The target is a Myb/SANT-like domain-containing protein from Rosoideae incertae sedis.

Target sequence: MLLSLTFSLFVLVIMEARKRIDKKQKGLTQGDDGGKYLQWNLEMDRSLADILRSEIKSGRKSDGGWKTTAFTSAALKMSAKYNIIVLKDNVKNHLKGWKKTYTAVADI

Starting nanobody, numbered sequentially along the chain: QVQLVESGGGSVQAGGSLRLSCAASGYTTDNYLIAWFRQAPGKGDERVAVILRSDGITNYADSVKGRFTISQDNAKNTVYLQMNSLKPEDTALYYCASYDYSPDSDVIRNWGQGTQVTVSS

Computed backbone of the complex, before any changes:
Amino acid sequence: MLLSLTFSLFVLVIMEARKRIDKKQKGLTQGDDGGKYLQWNLEMDRSLADILRSEIKSGRKSDGGWKTTAFTSAALKMSAKYNIIVLKDNVKNHLKGWKKTYTAVADI
Amino acid sequence: QVQLVESGGGSVQAGGSLRLSCAASGYTTDNYLIAWFRQAPGKGDERVAVILRSDGITNYADSVKGRFTISQDNAKNTVYLQMNSLKPEDTALYYCASYDYSPDSDVIRNWGQGTQVTVSS
């Protein structure tokens, strides 16, 4: 999963699965300043995917996984984009959920 | 060592304009956000605008969209809040805050002391 194309295919699977599973989630439901109360909706997922695709092009992902600088960069950009405070651990934990979803779908 | 110093507050009639400045010093990177907050009587703090110093990404609270503009200068030492079409409801202590993101630690938050804005009817 080093190439931007491989990540793009992974994201397509995630977005399709989220459409079918989480259709009840309607919008931003704040946690206060991030933490485990941050709720993600489909639009936020698209934004995060775009940001992370850009981080891959910048070399902040390898076979061993994401560099922490990628989570920091994504958290900053998401925070500005939505006028909320997103922490790097919010990003990291959300990607962990994406990986779980992908594994479940990929196991057919 | 990070410092945030606000200026530009004052009194103005409704419909008027003010420009606040937030001078930021002591930062070693531009990998941080600057936000403007306000604290009005009878209300909690409201984050009215935010800018990402590195990319210039901005956003606003709904209460100020179309009237307030956050920006930064070419040197990126100073963040501005241009406030137009001011209303008495905009009366508040305005302060800037920074959110300095480090890969190795939690977000470091800093606050300025604030500058008073008073809007008369």

Binding was never measured here, and every structure and outcome below is a computational prediction.

## Mutant 1: Y32K/L33F/D55H/Y101Q

Y32K/L33F/D55H/Y101Q is expected to reduce affinity relative to the starting design, and the mutant cannot be placed reliably on the target.

In the starting nanobody, Y32 of CDR1 grazes the target's L76, L33 rests on its L76 and A80, and D55 of CDR2 forms a salt bridge with its K77. Y101 of CDR3 covers the helical target residues T72, A75 and L76, and hydrogen-bonds to S79 and the V86 backbone. Losing that ring or the salt bridge could be costly, but no single replacement can be blamed.

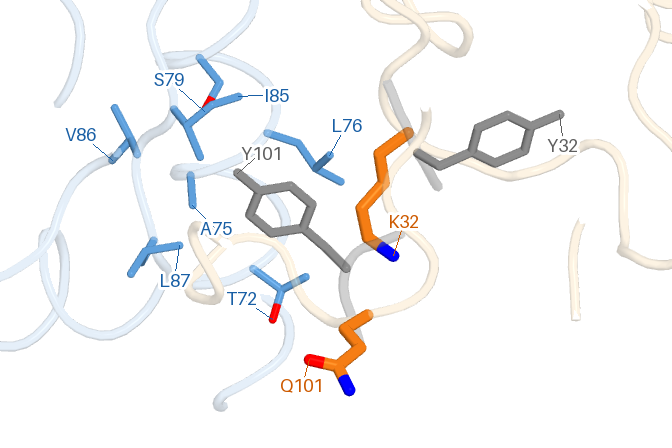
Y101Q and Y32K laid onto the earlier pose near the target's T72, A75, L76, S79 and I85 to L87, with old side chains gray, new ones orange and target residues blue. Dashes in these pictures mark polar contacts in a single prediction; the text counts only contacts that most of the models share.

## Mutant 2: N31G

N31G, in CDR1, underperforms the starting design in silico. The asparagine lies against the target's L76, and with glycine no dependable binding mode emerges. Removing the side chain may both give up that contact and loosen the loop.

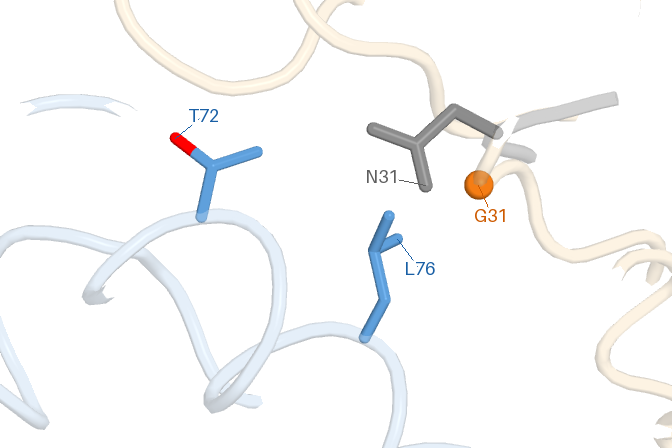
N31G with the target's T72 and L76.

## Mutant 3: D55E/S102E/D104Q/R109K

The prediction for D55E/S102E/D104Q/R109K is deleterious, and the complex becomes uncertain. D55E lengthens the acid that pairs with the target's K77. In CDR3, S102 hydrogen-bonds through its backbone to the target's K88, D104 brushes the same lysine, and R109 skims the target's I85 and L87. The effects of these replacements cannot be separated.

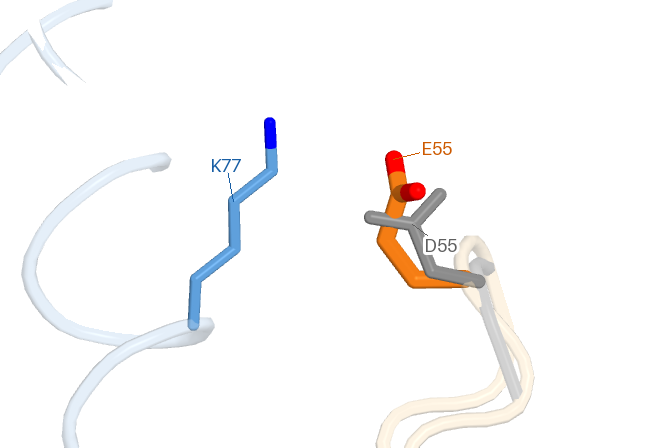
D55E with the target's K77.

## Mutant 4: L52W

L52W is expected to reduce affinity. This CDR2 leucine sits against L76 and K77 on a target helix, and the tryptophan version finds no convincing placement. A large, rigid indole may not fit the space that leucine occupies.

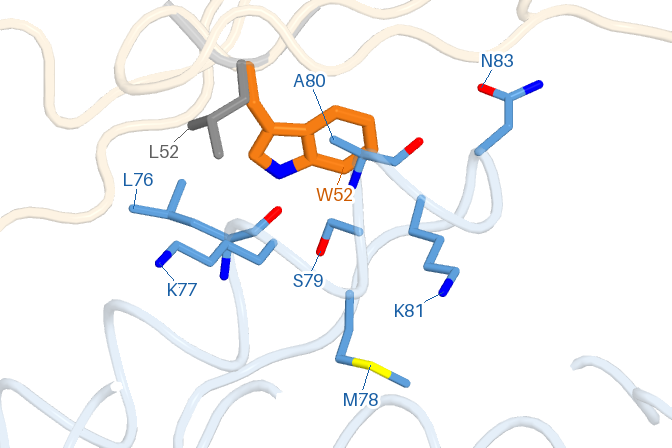
L52W laid onto the earlier pose, with the target's L76 to K81 and N83.

## Mutant 5: L52V

L52V also underperforms in silico, again without a reliable complex. Valine is hydrophobic but shorter, and may fall short of the target's L76 and K77. Taken with the tryptophan result, this suggests that shape matters here as well as hydrophobicity.

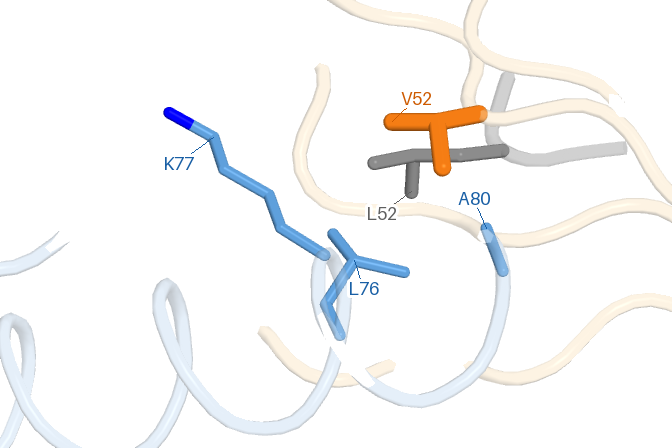
L52V with the target's L76, K77 and A80.

## Mutant 6: Y99D

Y99D, in CDR3, is predicted to be deleterious. The tyrosine leans on I85 in a target loop, whereas aspartate leaves the binding mode unresolved. A short, charged side chain is probably a poor substitute for a ring beside an isoleucine.

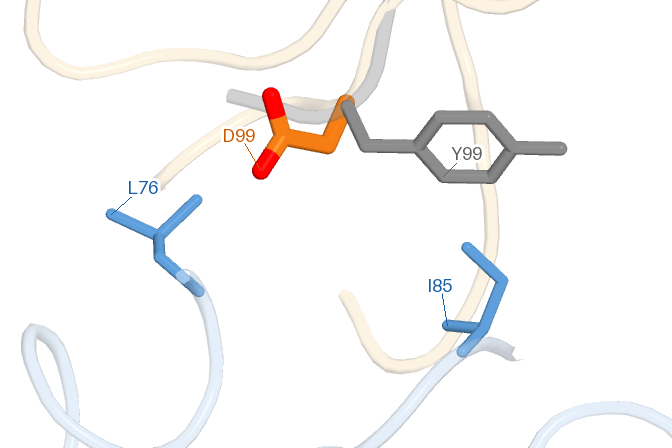
Y99D laid onto the earlier pose, with the target's L76 and I85.

## Mutant 7: N31L

With N31L, predicted affinity falls and the nanobody has no well-defined position on the target. Leucine might seem a natural partner for the target's L76, which N31 touches. Since glycine also fares worse, asparagine's particular shape or polarity may matter. The starting design remains the best design so far.

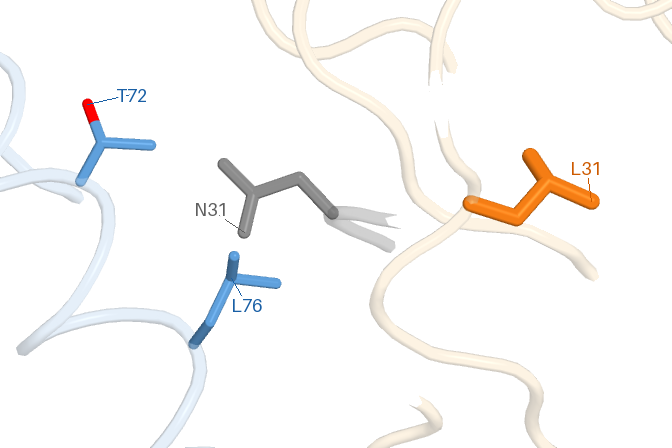
N31L laid onto the earlier pose, with the target's T72 and L76.

## Mutant 8: D100R

D100R is expected to enhance affinity, and this mutant becomes the best design so far. Neither aspartate nor arginine at this CDR3 position makes lasting contact with the target, so the changes appear elsewhere.

The nanobody's Y101 gives up its contact with the target's A75 and its hydrogen bonds to S79 and V86. It now lies against the target's K88 and hydrogen-bonds to that residue's backbone, while I57 in CDR2 gains contact with the target's K81. The charge reversal may act indirectly, by changing how CDR3 sits.

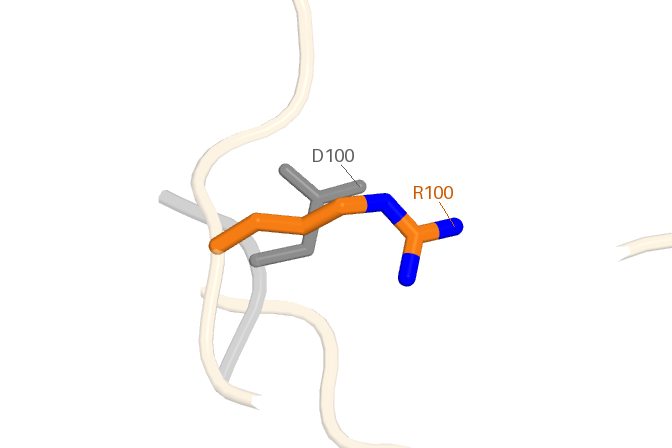
D100R, with no target residue close enough to be drawn.

## Mutant 9: S105D

Added to the D100R design, S105D underperforms in silico. An acid near the target's K88 looks attractive, but this CDR3 aspartate only rests against the lysine, as serine does, and forms no salt bridge. The nanobody's Y101 also regains the target's A75. These contacts do not explain the decline.

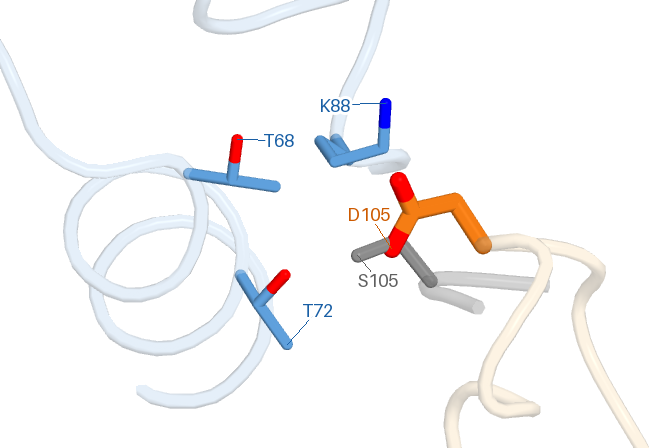
S105D with the target's T68, T72 and K88.

## Mutant 10: S102T

S102T is predicted to be deleterious on the D100R design, and yields no trustworthy complex. By this stage the nanobody's S102 has no persistent contact with the target, so no lost interaction at that position accounts for the result.

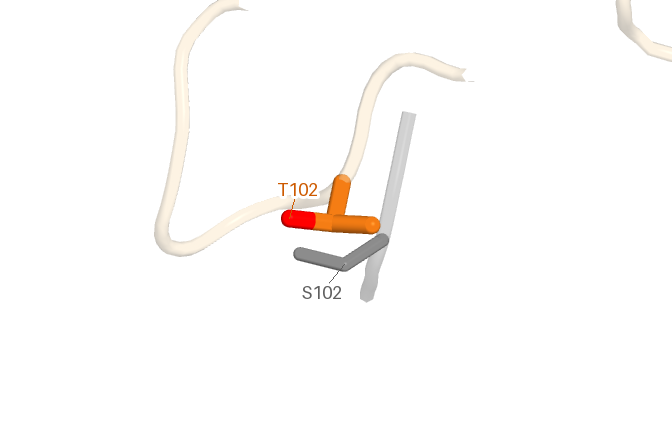
S102T, with no target residue near enough to be shown.

## Mutant 11: V107F

V107F outperforms the D100R design in silico and is carried forward. In that design, V107 of CDR3 has no stable hold on the target. Phenylalanine reaches both I85 and L87 in the target's loop, and covering these hydrophobic side chains with a ring is the likely benefit. Meanwhile, the nanobody's L33 trades contact with the target's L76 for S79.

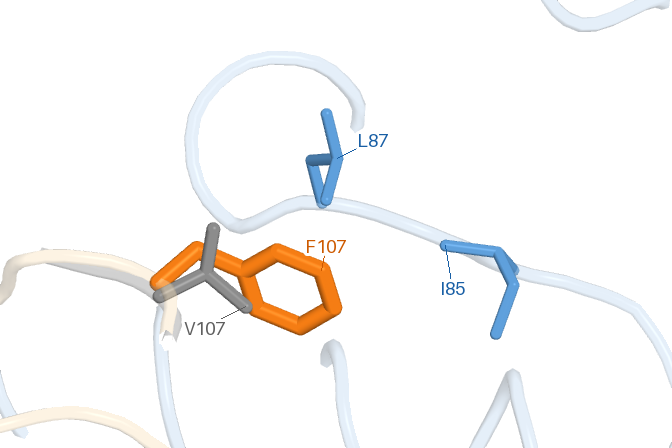
V107F with the target's I85 and L87.

## Mutant 12: D30N/D55E/T58S/S105D

D30N/D55E/T58S/S105D is predicted to be beneficial, and joins D100R/V107F in the best design so far.

Position 30 in CDR1 stays clear of the target, and position 58 in CDR2 still only brushes its A80. E55 lies against the target's K77 without the salt bridge that D55 makes. D105 keeps contact with the target's K88 and adds T68, and the nanobody's L33 recovers the target's L76.

The added contacts may help, but no replacement can be credited individually. S105D underperforms alone on an earlier design, so it either depends on context or is offset by its companions.

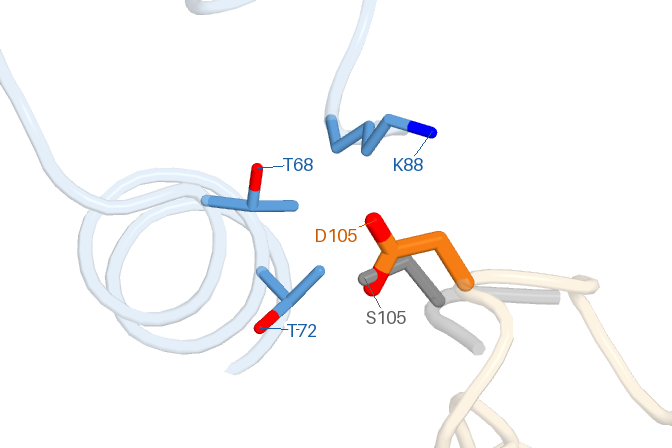
S105D with the target residues T68, T72 and K88.

## Mutant 13: S102T

On the updated design, S102T is predicted to be neutral and is not kept. Neither serine nor threonine engages the target consistently. The same replacement is deleterious in the prediction for mutant 10, so tolerance here seems to depend on the rest of the nanobody.

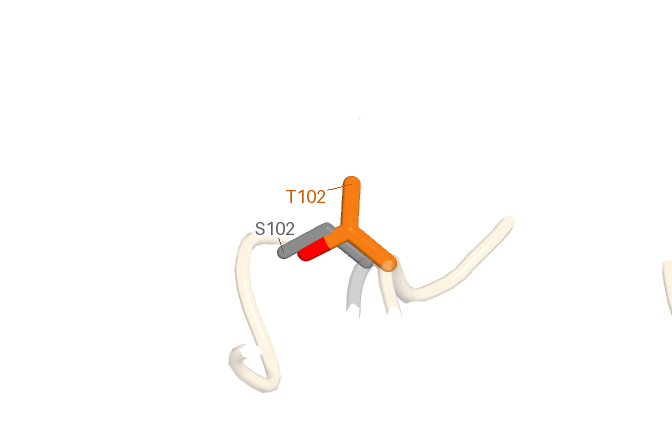
S102T, with no target residue within drawing distance.

## Mutant 14: Y101W

Y101W is expected to reduce affinity sharply. Tryptophan keeps tyrosine's contacts with the target's T72, L76 and K88, and even adds L87. However, the hydrogen bond to the K88 backbone disappears, and the nanobody's D105 loses the target's T68. Tyrosine's size and hydrogen bonding appear to suit this spot better than a broader ring does.

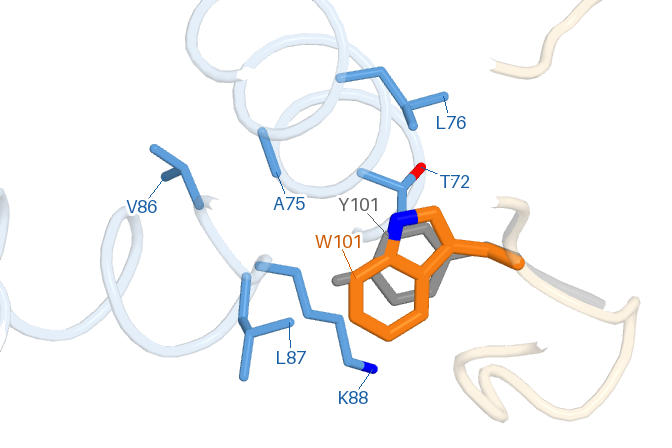
Y101W with the target's T72, A75, L76 and V86 to K88.

## Mutant 15: L33I/E55D/D105N/F107V

L33I/E55D/D105N/F107V underperforms the best design so far by a wide margin in silico.

I33 touches the same target residues as leucine: L76, S79 and A80. The other positions lose ground, with D55 only grazing the target's K77, N105 keeping K88 but losing T68, and V107 leaving I85 and hardly reaching L87.

Gains elsewhere do not compensate: the nanobody's Y99 picks up the target's L76, and Y101 recovers A75 and its hydrogen bond to the V86 backbone. Undoing the beneficial V107F plausibly contributes to the decline, though this mutant does not isolate it.

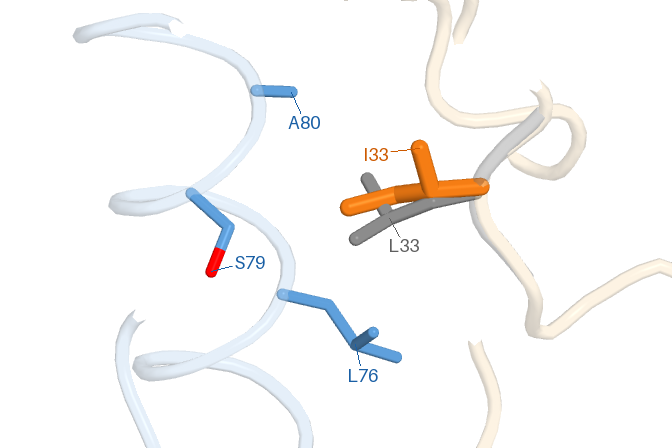
L33I with the target's L76, S79 and A80.

## Mutant 16: L52Y

L52Y is predicted to be strongly deleterious, and the nanobody docks differently. Where leucine meets the target's L76 and K77, tyrosine ends up against T72, L87 and K88. As with tryptophan, the ring may be too bulky for the original arrangement.

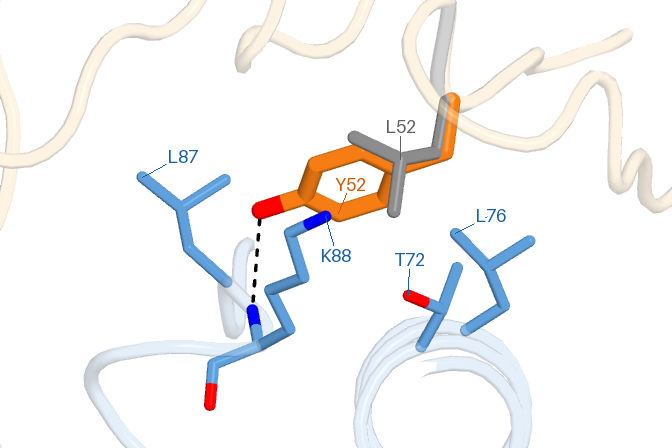
L52Y, with the old binder laid onto the new pose beside the target's T72, L76, L87 and K88.

## Mutant 17: L52I/N59T/Y101K/F107W

A large drop in affinity is expected for L52I/N59T/Y101K/F107W, which produces no credible binding mode.

In the best design so far, N59 of CDR2 touches the target's K81 and hydrogen-bonds to its backbone, which the shorter threonine may not reach. The other replacements alter the branching beside the target's L76 and K77, remove the ring lying on T72, L76 and K88, and enlarge the ring on I85 and L87. Any of them could contribute.

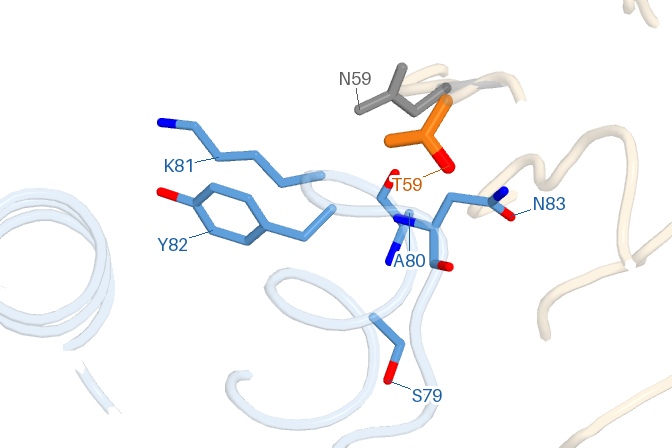
N59T laid onto the earlier pose, with the target's S79 to N83.

## Mutant 18: Y32F

Y32F is expected to reduce affinity greatly, although it removes only a hydroxyl. This CDR1 tyrosine makes glancing contact with the target's L76, and phenylalanine makes none that persists. So small a contact change does not explain so large an effect.

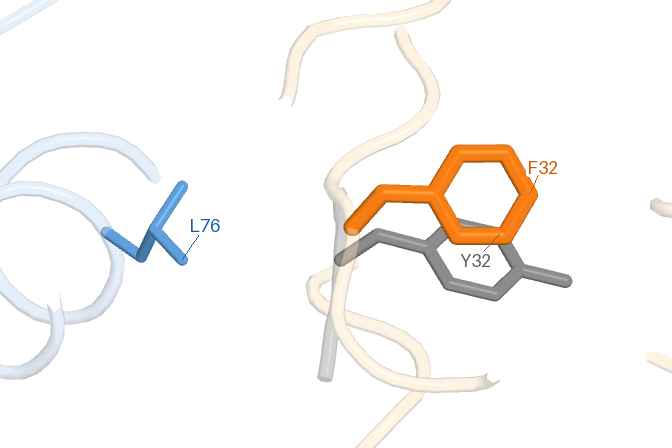
Y32F with the target's L76.

## The final design

The best design overall is mutant 12, which carries D30N/D55E/T58S/D100R/S105D/V107F. It far outperforms the starting nanobody in silico, with moderate confidence in the predicted interface.

Final sequence: QVQLVESGGGSVQAGGSLRLSCAASGYTTNNYLIAWFRQAPGKGDERVAVILRSEGISNYADSVKGRFTISQDNAKNTVYLQMNSLKPEDTALYYCASYRYSPDDDFIRNWGQGTQVTVSS

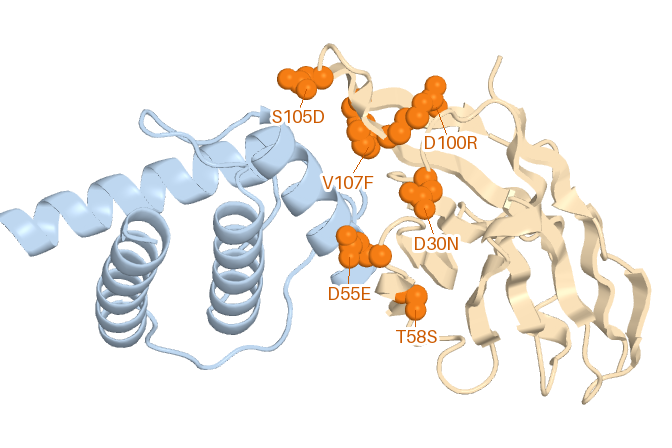
The whole final complex, with the target pale blue, the nanobody pale orange and side chains that differ from the start as orange spheres.

## What this target wants

On the target's helical face, the predictions favor compact hydrophobic side chains. The nanobody's L33 covers L76, S79 and A80, while its L52 meets L76 and K77, and leucine does better there than valine or a large aromatic. The nanobody's V50, E55 and I57 extend this surface, and its N59 supplies an amide for the target's K81 backbone.

Along the target's loop, the predictions favor rings, with the nanobody's Y99 on I85 and its F107 on I85 and L87. The framework residue R47, never varied, hydrogen-bonds to the target's N83. Position 101 prefers a tyrosine that spans the target's T72, L76 and K88 and hydrogen-bonds to the K88 backbone. Next door, arginine is favored over aspartate at position 100, despite making no lasting contact.

The predictions argue against replacing the nanobody's N31 with glycine or leucine, removing the hydroxyl of Y32, putting an acid at 99 or enlarging the ring at 101. Nor does an acid beside a target lysine guarantee a gain: E55 and D105 enter the final design as part of a group, and neither forms a salt bridge in the model.